# Side-chain substitutions in a minibinder against a Myxococcales STAS domain

The chemical problem at this site was to cover exposed hydrophobic side chains while accommodating the arginines around them. Burying nonpolar surface is generally favorable, whereas burying a charge without a partner is costly. The target was a STAS domain-containing protein from a Myxococcales bacterium, and the binder was a helical protein of 93 residues.

Target sequence: MAEADERRYHTPIGELTHAQLRERVRVMEPGIVYFRELPGGDCDNFEAMLGIVRELGEPMGTFVVIIDLGDATRPSPALLEKLLEATRTIGIRWCAVQSTSRLMKAVVEFVLRRMLRNKPHTVHSSLEEALVEARRALAEHRSDSMPS

Starting binder: DELSLEELEELADEVIEEAIELLREILELAVEKFDDEEDIEAAEFLFEYGPRLITRELEEVIEESDNPREEIEEIREEVLEELEEIIEFIEDN

This is the structural model for those sequences.
């Protein structure tokens, strides 16, 4: 089903179509949706990518989101609000990848702890670590749902 | 020992003021100790958005919690401890 594939989004790396944003979002494994945030992303392109995350994830039922912040720059307040809402409503858990500096990782951990005080989340230095945690979270969730 | 709405808001303001003092210390330490612009930007981001995030969290507690005083005090303890840990991280590096 074709979305508005020709819709364009203005970004620091050029104008991207909805189809090109879709290339940044993928199912890594059953139950794990990955997406890579744009540098200088705005609310419109972020919302488009969240739509794709839901499209890929909801048919799987229970899923974890990995957000890769490797390309991301400082978010606007409006973008941060959309991230907050997304992490509360999409998937059972978000795993963030922030690999640039140890202080930035600690800051991202603080931010997510304040934003998601009542919802599970983690921050990782690498995608490999995030995948390990995502797999563990899915296995734990399935065990809790089927105690026998 | 339930607090009025005004008293809860005053408690939340105290938490924010305490957090801002630590956030300012973090920014000052990061600028003093680090040459890397990413580390300084991390501290600047935290200083800019930390108070906003904590304020939002406290407002949600005041509006929605069955035990707002207790939950605000929990948030206070967590925030101050977490910010002190970041200070310690900077001082150790």
């Amino acid at each position: 089903m074709a979305e508005a594939d020709e819709r364009r989004y203005h970004t620091p790396i050029g104008e991207l179509t909805h189809a090109q944003l879709r290339e940044r979002v993928r199912v890594m494994e059953p139950g794990i949706v990955y997406f890579r945030e744009l540098p200088g992303g705005d609310c419109d392109n972020f919302e488009a990518m969240l739509g794709i995350v839901r499209e890929l994830g909801e048919p799987m039922g229970t899923f974890v989101v990995i957000i890769d912040l490797g390309d991301a720059t400082r978010p606007s307040p409006a973008l941060l609000e959309k991230l907050l809402e997304a992490t509360r409503t999409i998937g059972i858990r978000w795993c963030a990848v922030q690999s640039t500096s140890r202080l930035m990782k600690a800051v991202v951990e603080f931010v997510l702890r304040r934003m998601l005080r009542n919802k599970p989340h983690t921050v990782h230095s690498s995608l490999e670590e995030a995948l390990v945690e995502a797999r563990r979270a899915l296995a734990e969730h399935r065990s809790d749902s089927m105690p026998s | 020992d339930e607090l009025s709405l005004e008293e809860l808001e005053e408690l939340a303001d105290e938490v924010i003021e305490e957090a801002i003092e630590l956030l300012r210390e973090i920014l000052e330490l990061a600028v003093e100790k680090f040459d890397d612009e990413e580390d300084i930007e991390a501290a600047e981001f935290l200083f800019e958005y930390g108070p906003r995030l904590i304020t939002r969290e406290l407002e949600e507690v005041i509006e929605e919690s069955d035990n707002p005083r207790e939950e605000i005090e929990e948030i206070r303890e967590e925030v101050l401890e977490e910010l002190e840990e970041i200070i310690e991280f900077i001082e150790d590096n």

All structures and outcomes here came from prediction, and binding was never measured.

In the starting model, binder helices 2 and 3 lay across target L103, V107, F110 and V111, with acidic side chains reaching target R74, R113, R114 and R117. Each design was built on, and compared with, the best sequence so far, called the template. Substitutions always refer to the binder.

## Design 1

E48R+R52K+E71Q+I75E scored below the template. In helix 2, R48 lost the salt bridge to target R74, and K52 no longer rested on target P77. In helix 3, Q71 gave up the bridge to target R117, while E75 only grazed the arginine that isoleucine had packed against. These losses probably added up.

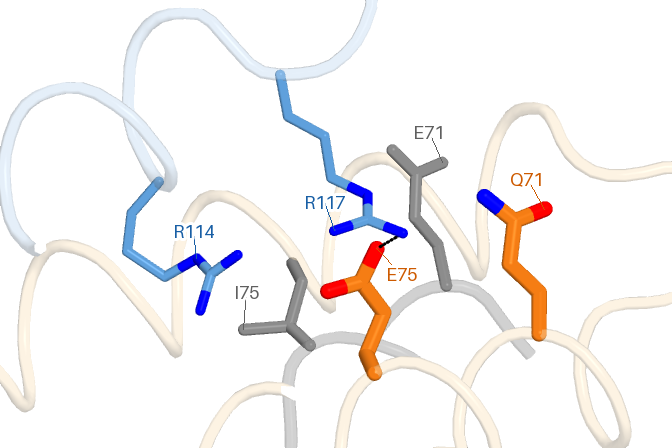
I75E and E71Q near target R114 and R117, with old side chains in gray, new ones in orange and target residues in blue. The close-ups each come from a single predicted structure, whose polar contacts are dashed; the text counts only contacts that most of the models share.

## Design 2

F45E+E82W+I86V+I90Y was predicted to impair binding severely, and no reliable pose emerged. Binder F45 had covered target R74, P75, V107 and V111, and binder E82 had paired with target R113 and R114. Binder I86 and I90 had lain near target L103. Losing both an aromatic contact and salt bridges may have been too costly.

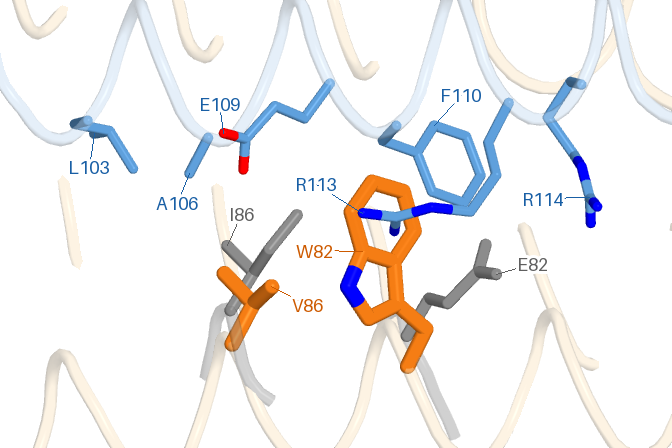
E82W and I86V, laid onto the template pose, near target L103, F110, R113 and R114.

## Design 3

D39R+F45T+E57R+E78K came out far behind in the prediction, without a dependable pose. Binder E57 and E78 had both formed salt bridges with target R114 and R117, so making them positive plausibly turned attraction into repulsion. The design also replaced the F45 ring and the aspartate that had hydrogen-bonded to target S101.

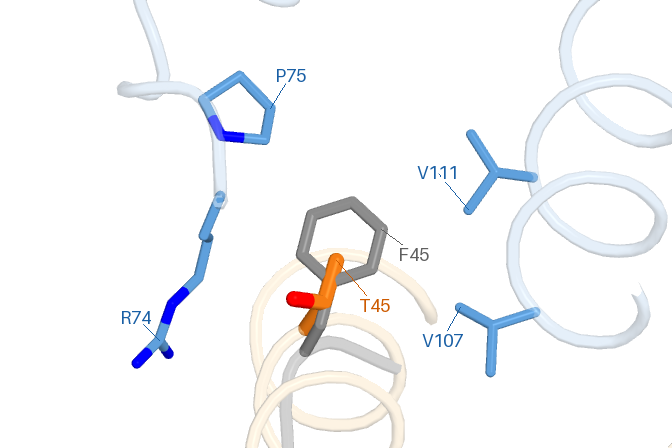
F45T beside target R74, P75, V107 and V111.

## Design 4

F34M+L46N+E57F+E74Q was expected to reduce affinity sharply. Binder F57 still lay against target R114 and R117 but could not pair with their charges. Binder N46 put a polar amide on target V107 and F110, a surface likely better suited to leucine. The M34 substitution weakened the contact with target L103, and Q74 lost a marginal one with target R117.

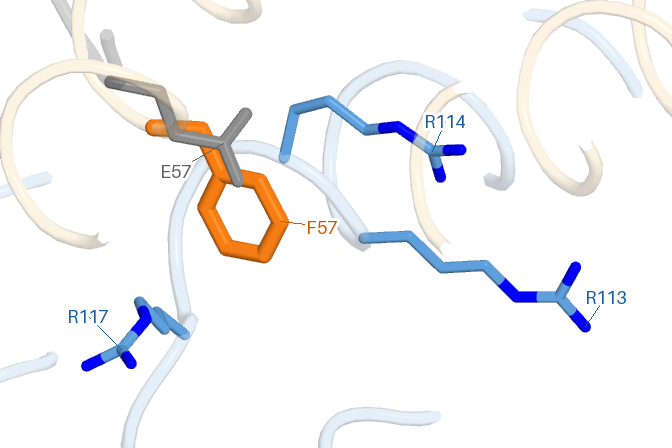
E57F beside target R113, R114 and R117.

## Design 5

E44Q+F45E+L53Y+F89E scored about level with the template and was not kept. Binder E45 lost its hydrophobic partners but formed a salt bridge to target R74, as binder residues 44 and 48 lost theirs. Binder Y53 kept the leucine's contacts with target L80, V111 and M115, and E89 traded packing for a bridge to target R102. F45E alone was therefore unlikely to explain design 2.

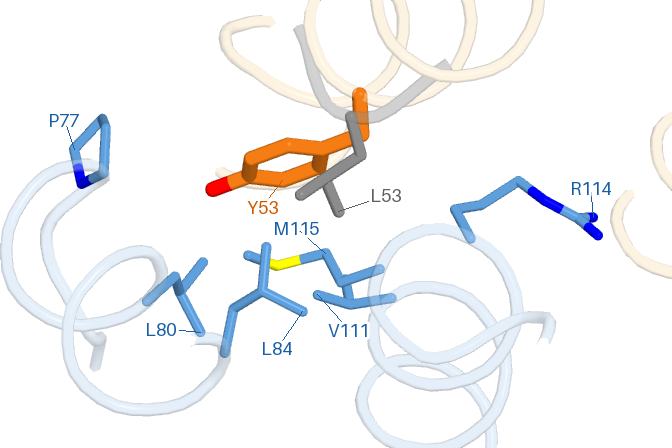
L53Y among target L80, V111 and M115.

## Design 6

E48D+L53E+E74W+E82W scored far below the template, and the binder could not be placed with confidence. Position 53 now carried a charge where leucine had met target L80, V111 and M115. As in design 2, W82 removed the acid serving target R113 and R114. Either seemed a likelier cause than shortening the acid near target R74 or adding a ring at the peripheral position 74 of the binder.

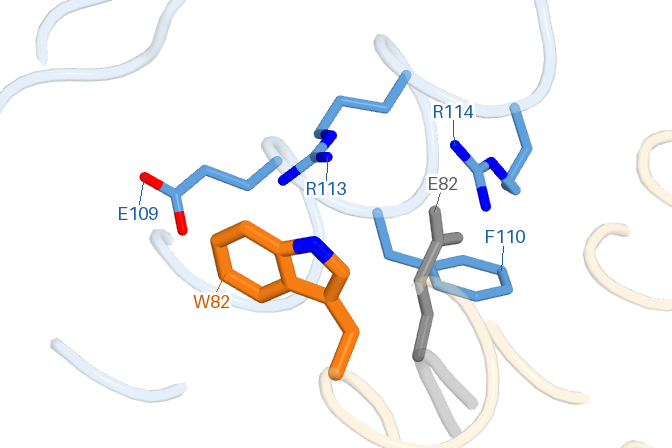
E82W near target E109, F110, R113 and R114.

## Design 7

E41D+E48K+R52Q+E82D left predicted binding essentially unchanged, and the template stayed. Binder D82 retained the bridges to target R113 and R114 and the contact with F110, suggesting that charge mattered more than length there. Binder K48 lost its bridge to target R74, Q52 only brushed target P77, and D41 remained marginal. The original contacts at 48 and 52 thus appeared dispensable.

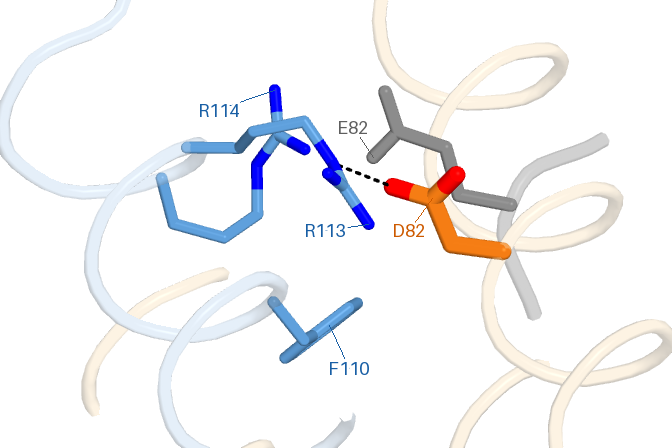
E82D beside target F110, R113 and R114.

## Design 8

E38A+E48V+R52F+L53A came out ahead in the prediction and became the template. Binder F52 packed against target M115, whereas arginine had rested on P77. The smaller A53 left target L80 but touched V111, R114 and M115, and binder I54 also reached R114. A large ring beside a small residue may have let helix 2 settle more snugly, although no substitution was isolated. Binder A38 and V48 made only light contacts, having given up packing on target T100 and the bridge to target R74, respectively.

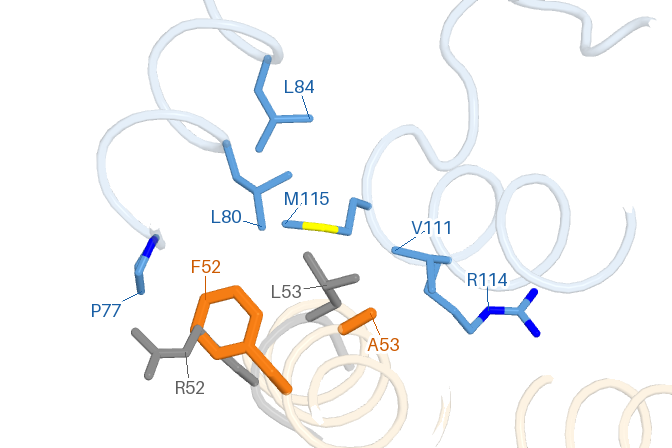
L53A and R52F near target P77, L80, V111, R114 and M115.

## Design 9

A large loss of affinity was predicted for D39Y+F45Y+L46W+E57W, which gave no credible pose. Tryptophan may have been too bulky for the place binder L46 had occupied on target V107 and F110, and Y45 added a hydroxyl to the ring that had faced target P75. The acids that had engaged target S101, R114 and R117 from helix 2 were also gone.

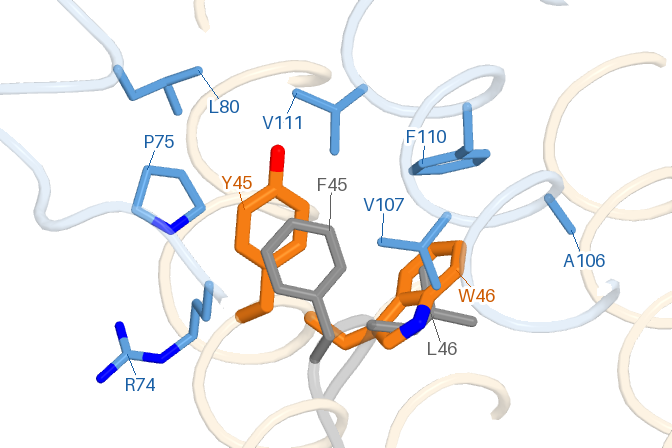
F45Y and L46W near target R74, P75, V107 and F110.

## Design 10

A38Y+E57W+V79D+F89E made no clear difference in the prediction and was set aside. Binder Y38 reached much farther than alanine, packing on target T100, S101 and M104 and hydrogen-bonding to Q98 and the backbone of L69 and A72. Binder W57 kept its packing but lost its salt bridges, while D79 exchanged packing on target F110 for a bridge to R114, and E89 paired with target R102. These gains may have offset the missing charge at 57.

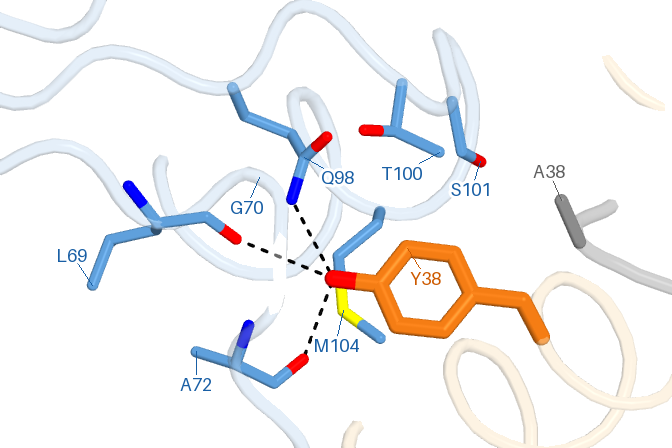
A38Y among target L69, A72, Q98, T100, S101 and M104.

## Design 11

A42T+L46E+E57G+L83M was predicted to impair binding greatly. Binder E46 held a carboxylate against target V107 and F110, probably at a high cost in desolvation. Binder G57 lost the bridges to target R114 and R117, and glycine also tends to destabilize helices. The larger T42 added a contact with target V107, and M83 stayed on target F110.

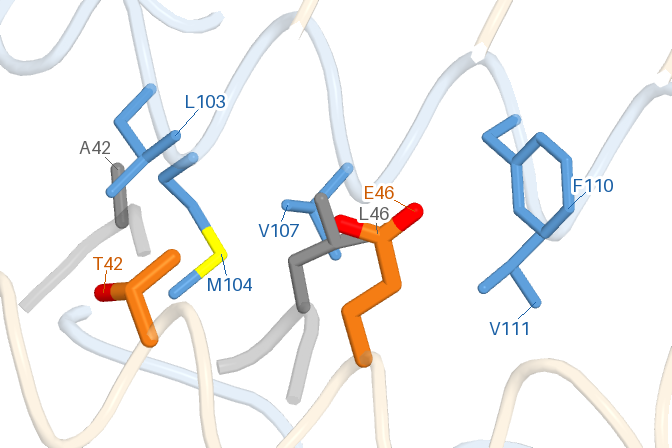
A42T and L46E facing target L103, M104, V107 and F110.

## Design 12

E44Y+G50F+V61E+L83V scored far below the template. Binder F50 packed on target F110 and R114 where glycine had hardly touched, but binder I54 lost both those partners and V83 lost F110. The new ring may have wedged its neighbors away. Binder Y44 also forfeited the bridge to target R74, while E61 stayed at the fringe of target R117.

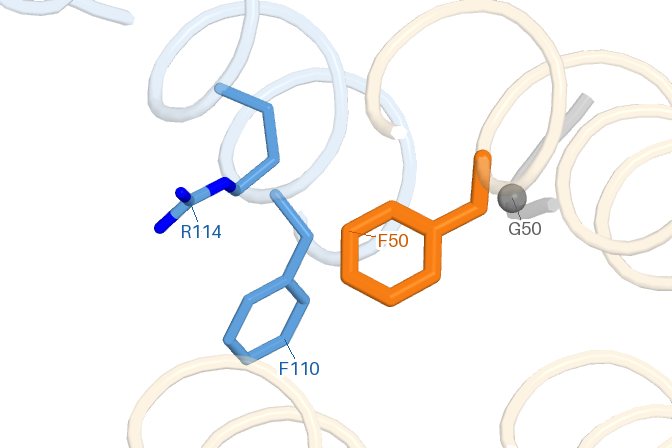
G50F beside target F110 and R114.

## Design 13

D1S+I54T+V79I+I90V scored much the same as the template and was not adopted. Binder I79 preserved valine's contacts with target F110 and R114, from which T54 largely withdrew. Binder V90 loosened its hold on target L103, and residue 1 remained outside the interface. Modest trimming seemed tolerable, perhaps helped by a new contact between binder I86 and target A106.

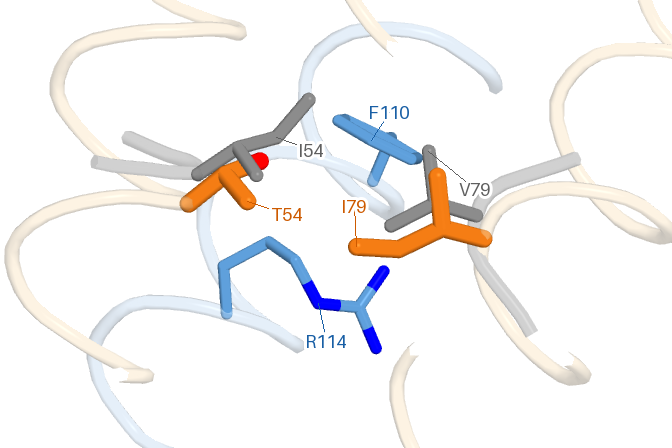
V79I and I54T near target F110 and R114.

## Design 14

G50K+I54F+E57W+F89Y was expected to reduce affinity drastically, and no trustworthy pose was found. Larger residues at 50, 54 and 57 plausibly crowded target F110 and R114, with K50 adding a positive charge near that arginine. Unlike in design 10, no new acid accompanied W57. Y89 altered the ring that had lain on target R102 and L103.

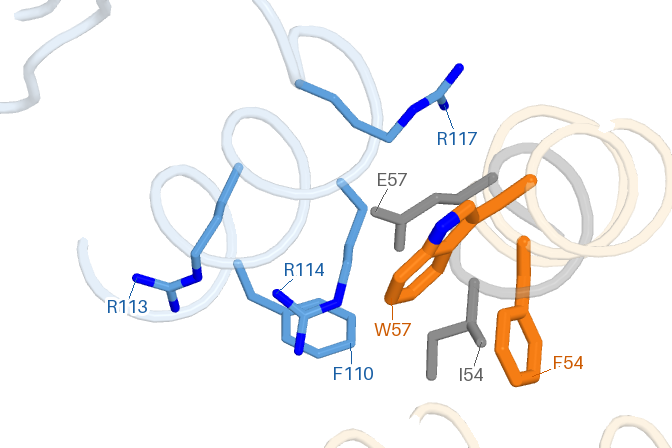
E57W and I54F near target F110, R113, R114 and R117.

## Design 15

F45M+Y49N+E82D+F89L was predicted to improve binding and became the template. Binder N49 kept tyrosine's hydrogen bond to the backbone of target P75 and its contacts with R74 and L80, and added packing on P75 and V111. Binder M45 still covered target R74 and V107, though no longer P75. Binder D82 kept its salt bridges, and L89 remained on target R102 and L103. Slimmer residues at 45 and 49 may have fitted the surface better, even though binder E41 and E44 lost their bridges to target R74.

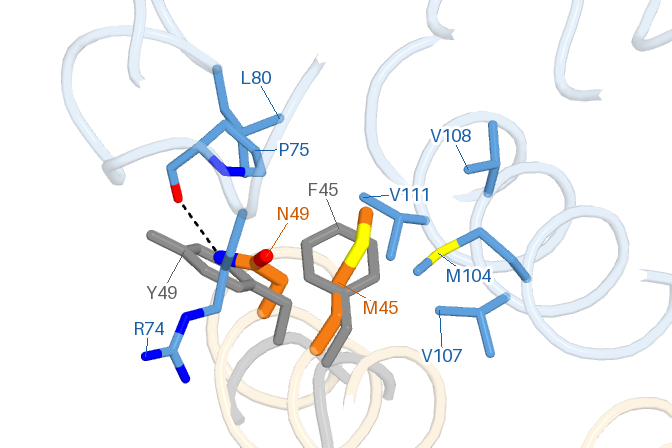
Y49N and F45M near target R74, P75, L80, V107 and V111.

## Design 16

A42L+A53W+E57D+V79W came out far behind in the prediction, with a shifted pose. Binder W53 gained contacts with target F110 and V111, W79 stayed on F110 and R114, and L42 moved from target L103 to V107. However, D57 bridged only target R117, binder M45 lost its packing, and binder D39 lost its hydrogen bond to target S101. The added bulk probably displaced helix 2.

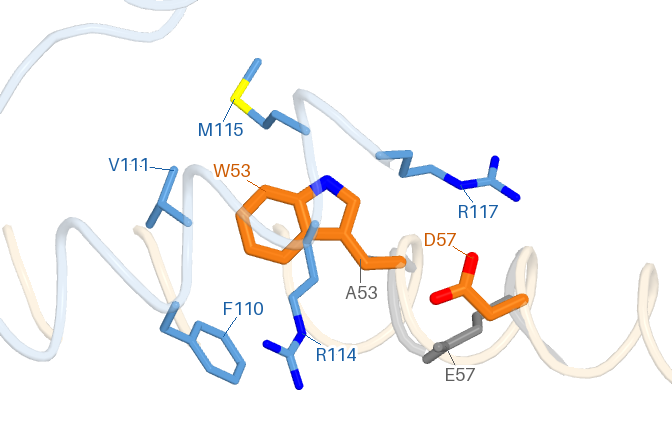
A53W and E57D near target F110, V111, R114, M115 and R117, with the old binder laid onto the new pose.

## Design 17

A38F+M45Y+N49Y+E57D scored far below the template. Binder F38 added packing on target T100, S101 and M104, Y45 reached target P75 and M104, and D57 kept both salt bridges. Binder Y49 retained the backbone hydrogen bond but lost target V111, while binder F52 lost target P77 and E81. Crowding by the rings was possible, but the contacts did not explain so large a drop.

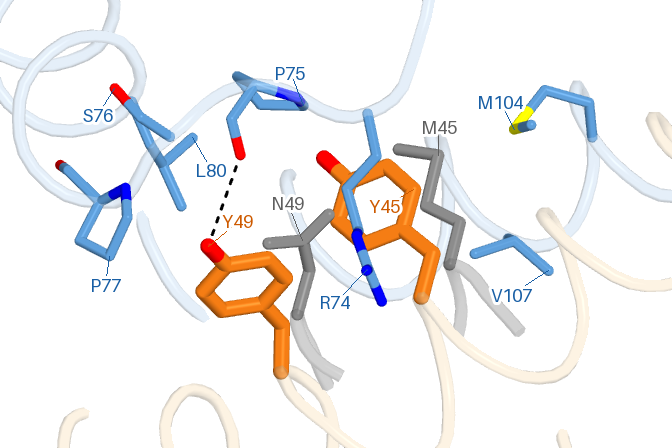
N49Y and M45Y near target R74, P75, L80, M104 and V107.

## Design 18

M45F+N49I+F52L+L89F was predicted to impair binding. Binder I49 still packed on target R74, L80 and V111 but could not hydrogen-bond to the P75 backbone. Binder L52 only skimmed target P77, whereas phenylalanine had by then spanned P77, L80, E81 and M115. These losses probably outweighed the wider packing of F45, and F89 made the same contacts as leucine.

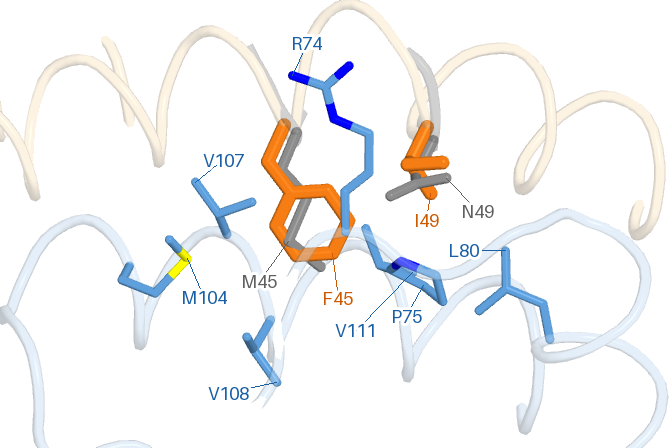
M45F and N49I near target R74, P75, L80, V107 and V111.

## Final design and requirements of the site

Design 15 was the best overall, carrying E38A+F45M+E48V+Y49N+R52F+L53A+E82D+F89L. It scored far above the starting binder, with a confidently predicted interface.

Final binder: DELSLEELEELADEVIEEAIELLREILELAVEKFDDEADIEAAEMLFVNGPFAITRELEEVIEESDNPREEIEEIREEVLEDLEEIIELIEDN

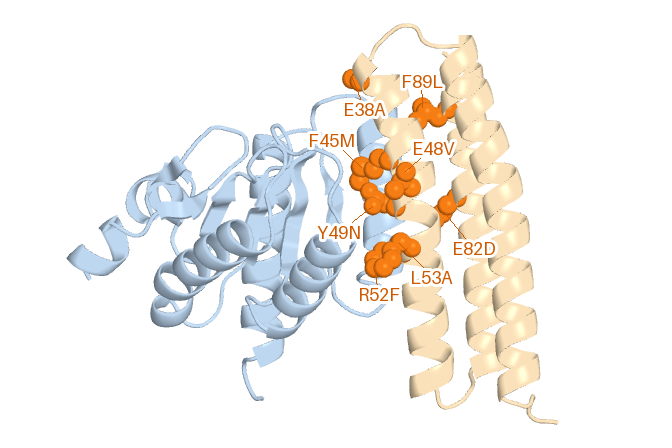
The final complex, with the target in pale blue, the binder in pale orange and side chains that differ from the start as orange spheres.

Because substitutions came in groups, the preferences at single positions remained inferences. At the hydrophobic center, the predictions favored leucines at binder positions 46 and 83 on target F110, supported by aliphatic residues at 54 and 79, with A42 and G50 left small. Toward the target's P75 loop and M115, they favored a flexible M45, a hydrogen-bond donor such as asparagine at 49, and an aromatic F52 beside a small A53. Binder D39 supplied a hydrogen bond to target S101, and L89 and I90 covered target L103.

At the rim, the predictions favored acids at binder positions 57, 78 and 82 to meet target R113, R114 and R117, whereas salt bridges to target R74 were expendable. They disfavored polar or bulky replacements for L46, enlargement of 42 or 50, positive charge facing the arginine cluster, and removal of those acids without compensation. Extra contacts from large rings did not by themselves raise predicted affinity.